Nanobody substitutions against an anti-sigma factor antagonist

The target was an anti-sigma factor antagonist from an Armatimonadota bacterium, or possibly one domain of it: MNLRVEVDRDMPSPEMVIVRVEGEVDVYTSPRLKQEIVEQLNDGKTRIIVDLNSVEYLDSTALGVLIGGLKRARERGGDLQLICNNARILRIFEITGLTRIFQIHRSREEALAAPR

The starting nanobody was: QVQLQESGGGLVQAGGSLRLSCAASGNNFVFLPMGWYRQAPGKERELVAGISLLGRTYYADSVKGRFTISRDNAKNTVYLQMNSLKPEDTAVYYCAVVALDQGDGYEIYDYWGQGTQVTVSS

The site was largely helical and hydrophobic, with polar and charged residues alongside. The nanobody's CDR1 loop met target Ser60, Leu63 and Thr96, and CDR2 reached target Glu24, Tyr57, Arg91 and Ile95. CDR3 covered a patch including target Ile67, Lys71, Leu98 and Ile101.

All structures and binding effects here were inferred by computation, and none was measured. Numbering ran sequentially along each chain, without an antibody scheme. Each candidate was built from, and compared with, the best nanobody so far, called the working design.

The first candidate, Leu32Tyr + Leu54Ile + Arg56Leu + Ile108Leu, was predicted to bind far worse. No reliable pose emerged. Leucine could not keep binder Arg56's salt bridge to target Glu24, and tyrosine may have crowded the spot where binder Leu32 had rested on target Ser60 and Leu63.

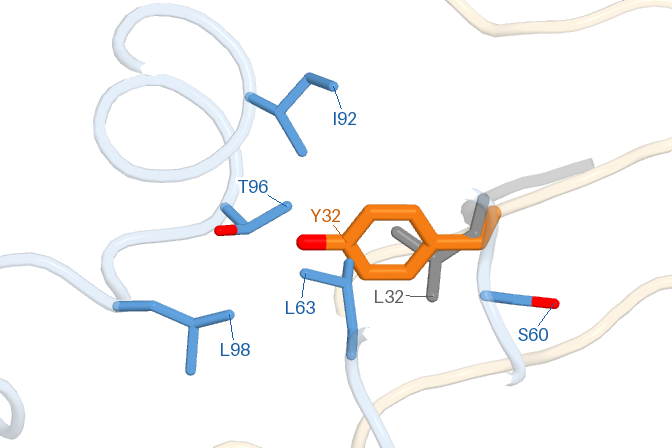
Leu32Tyr is laid onto the earlier pose near target Ser60, Leu63 and Thr96, with the old side chain gray, the new one orange and target residues blue. Here and below, any dashes link polar atoms that lie close in one sampled model; only those that persist from model to model count as bonds in the text.

With Val30Leu + Leu53Ser + Gly103Glu + Tyr106Phe, predicted affinity was much lower. Binder Val30 had touched target Thr96, binder Leu53 target Ile95, and binder Tyr106 target Leu98 and Ile101. Several nonpolar contacts were thus altered together, and the uncertain pose singled out none.

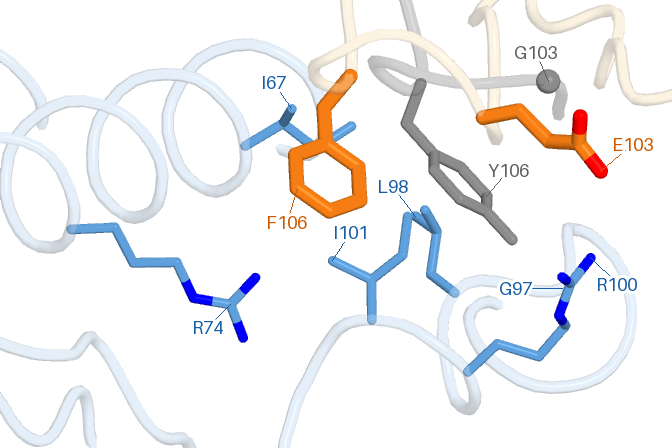
Tyr106Phe and Gly103Glu appear with target Ile67, Arg74, Leu98 and Ile101.

Pro33Asn + Tyr106Phe had a positive predicted effect and became the working design. Binder Pro33 had rested on target Ser60, whereas asparagine only grazed it and neighboring Asp59. Binder Phe106 kept the ring against target Leu98 and Ile101 and added Gly97. Shedding the hydroxyl may have suited this nonpolar patch, though either substitution could have supplied the gain.

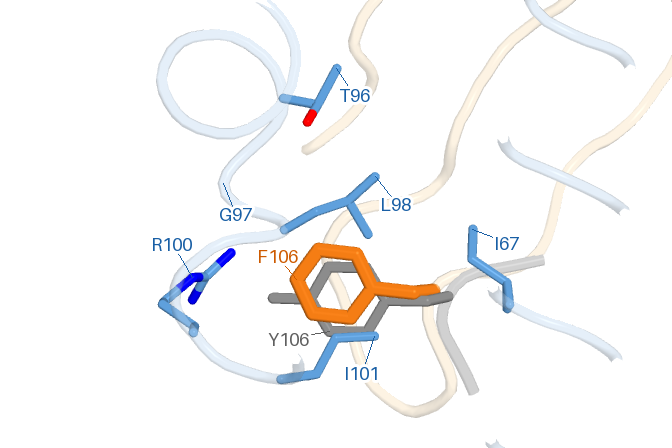
Tyr106Phe is shown beside target Gly97, Leu98 and Ile101.

Ser52Gln + Leu54Glu + Arg56Pro + Ile108Ser made the modelled interaction far weaker. The nanobody could not be placed with confidence. Polar side chains had replaced binder Leu54, by then against target Ile92, and binder Ile108, against target Leu63 and Ile67. This probably sacrificed hydrophobic packing, while proline could form no salt bridge to target Glu24.

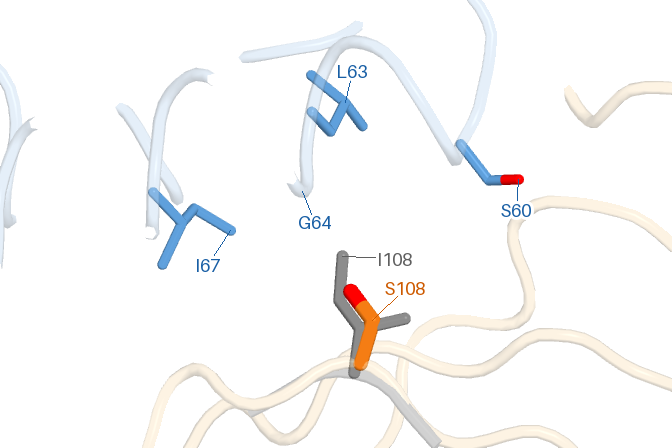
Ile108Ser is overlaid on the earlier pose near target Leu63, Gly64 and Ile67.

For Ser52Thr + Leu54Phe + Leu100Met, the predicted effect was strongly negative. Binder Ser52 had brushed target Tyr57, while threonine leaned on target Asp59. Binder Phe54 extended from target Ile92 to Ile95, which binder Leu53 no longer touched. Binder Met100 kept target Leu98 but lost Thr96. The bulkier CDR2 side chains may have shifted that loop unfavorably.

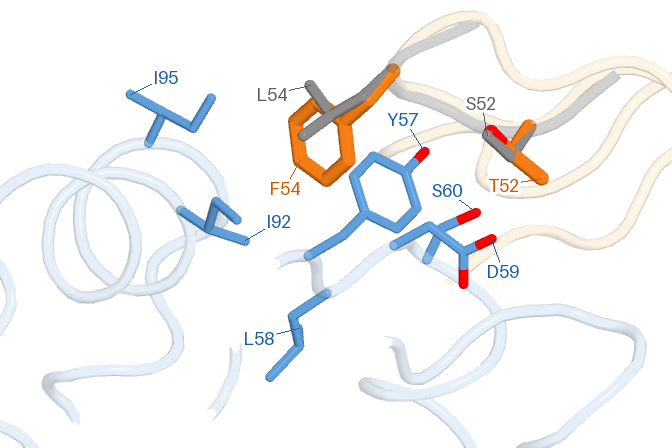
Leu54Phe and Ser52Thr appear near target Tyr57, Asp59, Ile92 and Ile95, with the old binder laid onto the new pose.

Gly103Ala + Asp110Pro was predicted to bind much worse. Neither original residue had held a steady target contact, and the new pose was unreliable, so contacts offered no explanation.

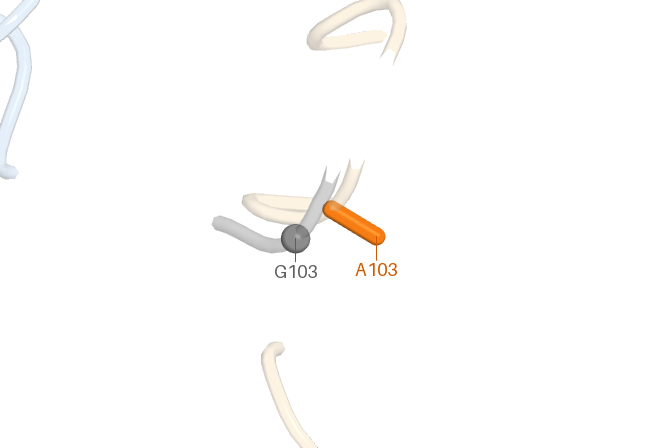
Gly103Ala is shown, with no target residue near enough to draw.

Asn28Gly + Gly103Ala left predicted affinity about the same, and the working design stood. Neither position engaged the target steadily before or after. Binder Leu100 lost its contact with target Thr96, suggesting that this contact mattered little.

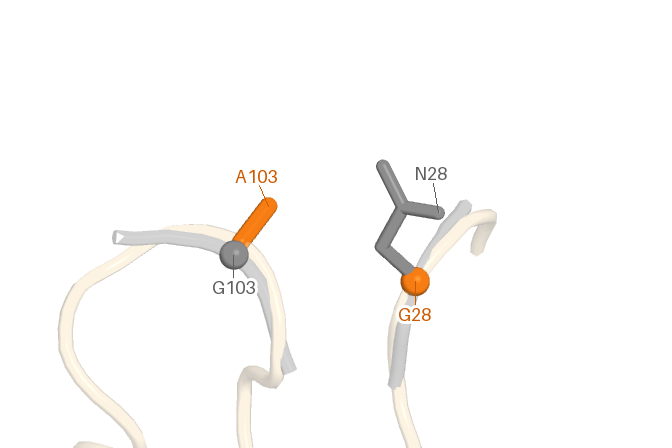
Asn28Gly and Gly103Ala appear without any nearby target residue.

With Asn28Gly + Thr57Pro + Gly103Ala + Asp110Pro, the modelled interaction got stronger, and all four were carried forward. None made a steady target contact before or after, but binder Ser52 now settled against target Tyr57. Glycine and proline alter backbone freedom, so loop shape was a plausible cause. Context evidently mattered, since this set included the pair at 103 and 110 that had fared so badly alone.

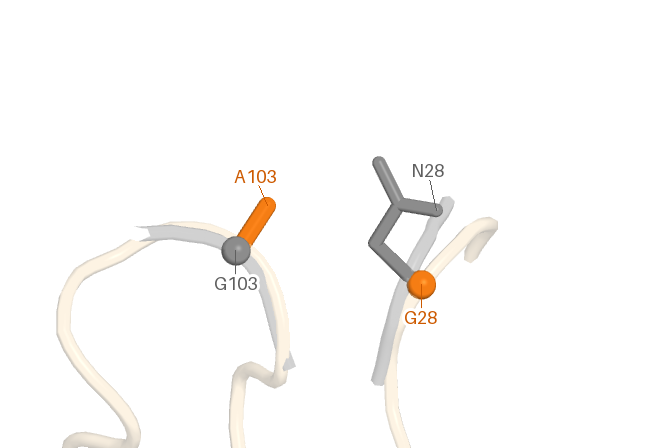
Asn28Gly and Gly103Ala are shown, with the target too distant to draw.

Asn33Ala + Val98His + Gln102Tyr + Phe106Tyr lowered predicted affinity sharply. Binder Ala33 stopped brushing target Asp59, and binder Tyr106 lost target Gly97. Yet binder His98 added a hydrogen bond to the existing packing on target Ser60, and binder Tyr102 preserved the hydrogen bond to target Thr96's backbone. These modest changes did not explain so large a drop.

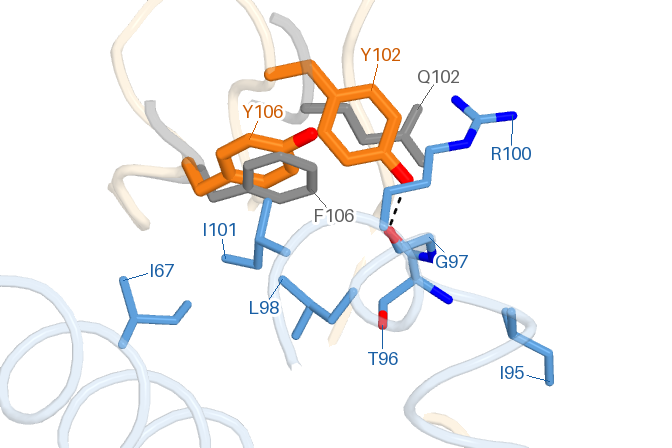
Phe106Tyr and Gln102Tyr appear beside target Thr96, Gly97, Leu98 and Ile101.

Asn33Ser + Gln102Leu + Phe106Tyr had a large negative predicted effect. Lacking glutamine's amide, binder Leu102 merely grazed target Thr96, and the hydrogen bond was gone. Binder Tyr106 again lost target Gly97. Binder Ser33 only brushed target Ser60, and binder Val98 ceased packing there. The losses probably added up.

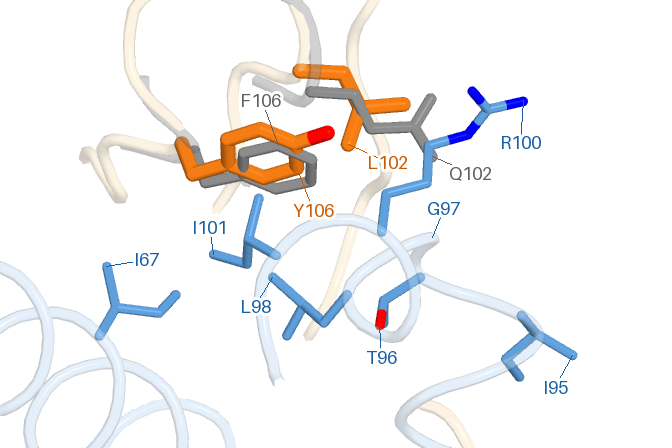
Phe106Tyr and Gln102Leu are drawn with target Thr96, Gly97, Leu98 and Ile101.

Phe29Leu + Tyr109Lys was predicted to bind about equally well and was not kept. Both positions lacked steady target contacts with either side chain, consistent with the neutral result.

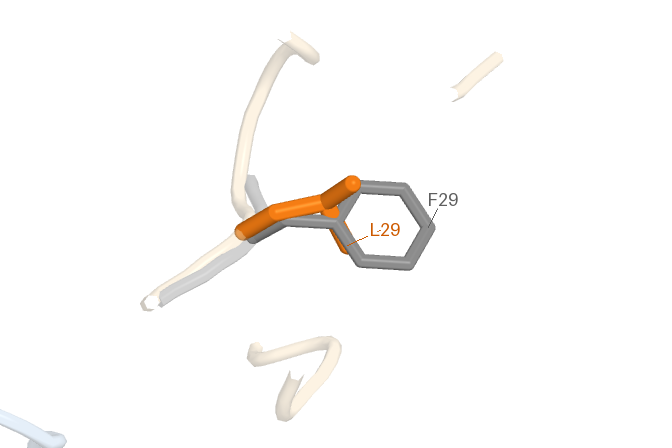
Phe29Leu is shown with no target residue in drawing range.

For Asn33Asp + Asp104Arg + Tyr109Lys, predicted affinity was higher, and this became the working design. Where asparagine had only grazed the surface, binder Asp33 hydrogen-bonded to target Ser60, despite the like charge of target Asp59 nearby. Binder positions 104 and 109 still made no steady contact, and binder Glu107 lost its salt bridge to target Lys71. The new hydrogen bond may have outweighed these costs, although the nanobody's more positive overall charge could also have helped.

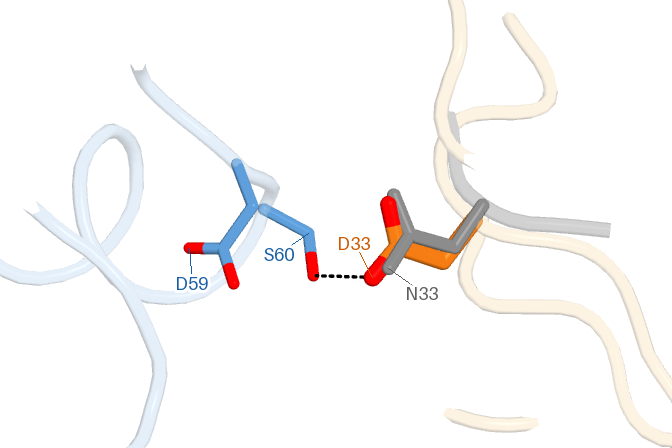
Asn33Asp appears next to target Asp59 and Ser60.

Phe29Leu + Asp33Asn + Gln102Arg + Phe106Tyr weakened the modelled interaction. Binder Asn33 gave up the hydrogen bond to target Ser60, and binder Arg102 the one to target Thr96's backbone, both plausible costs. Binder Tyr106 traded target Gly97 for Ile67, binder Leu100 slipped off target Thr96, and binder position 29 stayed out of contact.

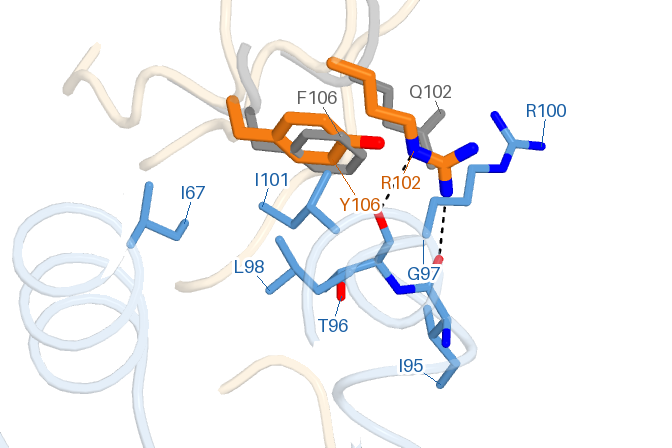
Phe106Tyr and Gln102Arg are shown with target Ile67, Ile95, Thr96 and Gly97.

Asp33Gly + Phe106Tyr was predicted to bind worse. Binder Tyr106 retained the ring's packing and added hydrogen bonds to target Arg100 and the backbone of target Gly97. Binder Gly33, however, had no side chain to reach target Ser60. That loss, or a looser CDR1, may have outweighed the added bonds, and binder Ile108 also lost touch with target Ile67.

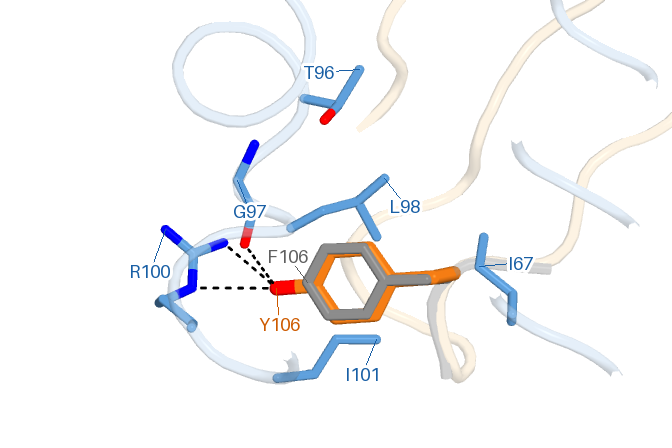
Phe106Tyr is drawn among target Gly97, Leu98, Arg100 and Ile101.

With Leu54Glu + Arg56Asn + Gln102Leu, predicted affinity was far lower. No dependable pose was found. Binder Leu54 had lain against target Arg88 and Ile92, and binder Arg56 against target Glu24 and Tyr57. The substitutions removed a hydrophobic side chain, a salt-bridging charge and the amide near target Thr96, any of which could have mattered.

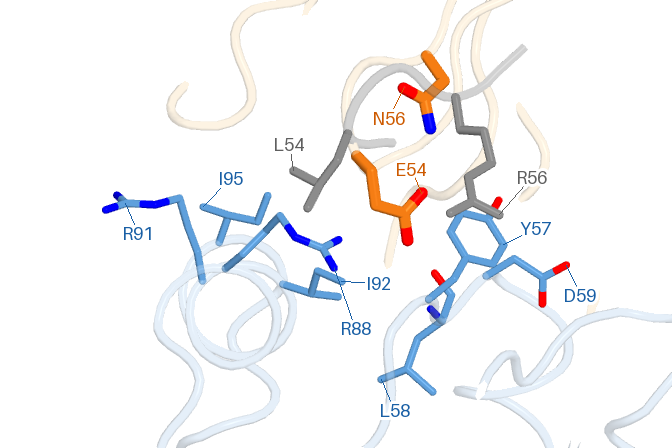
Leu54Glu and Arg56Asn appear near target Tyr57, Arg88 and Ile92.

Asp33Leu + Phe106Asn left the modelled interaction much weaker. The pose was uncertain, but leucine's side chain could not hydrogen-bond to target Ser60, and a small, polar asparagine was probably a poor replacement for the ring on target Leu98 and Ile101.

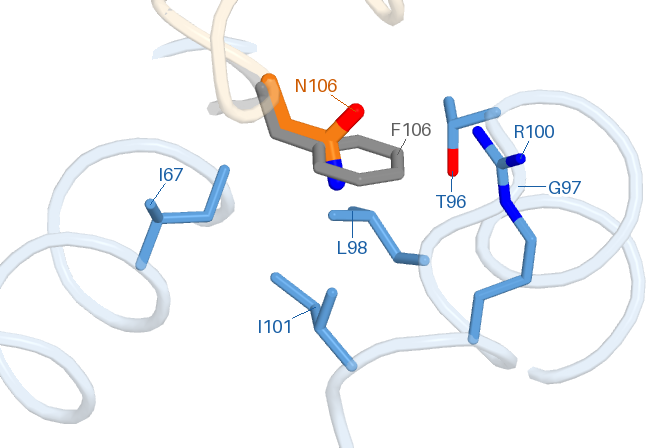
Phe106Asn is laid onto the earlier pose beside target Gly97, Leu98 and Ile101.

The best design overall carried Asn28Gly + Pro33Asp + Thr57Pro + Gly103Ala + Asp104Arg + Tyr106Phe + Tyr109Lys + Asp110Pro. It had a confidently modelled interface and was predicted to bind far better than the start. Its sequence was: QVQLQESGGGLVQAGGSLRLSCAASGNGFVFLDMGWYRQAPGKERELVAGISLLGRPYYADSVKGRFTISRDNAKNTVYLQMNSLKPEDTAVYYCAVVALDQARGFEIKPYWGQGTQVTVSS

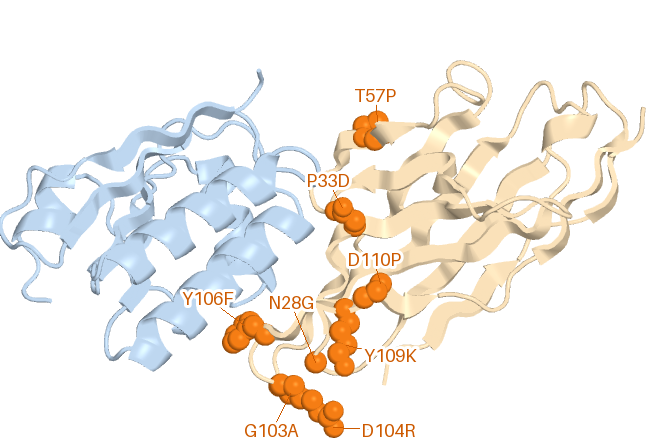
The whole final complex shows the target in pale blue and the binder in pale orange, with side chains that differ from the start as orange spheres.

Against this target, the predictions favored hydrophobic cover of the helices. Binder Leu32 and Ile108 lay on target Leu63, binder Leu54 on target Arg88 and Ile92, and binder Val30 and Leu100 on target Thr96. An aromatic ring at binder position 106 suited target Leu98 and Ile101. Phenylalanine was retained there, although its advantage over tyrosine was never isolated.

The favored polar contacts joined binder Arg56 to target Glu24, binder Gln102 to target Thr96's backbone, and binder Gly105's backbone to target Lys71. Target Ser60 was best served by a design with a short hydrogen-bond acceptor, aspartate, at binder position 33 and a compact valine at 98.

The predictions disfavored combinations that removed binder Arg56 or Gln102, put glutamate at 54, placed small polar residues at 106 or 108, or added bulk at 32, 52, 54 or 98. Every candidate changed several residues, so these preferences remained inferences. Extra hydrogen bonds did not guarantee higher predicted affinity, and loop substitutions away from the interface had to be judged in combination.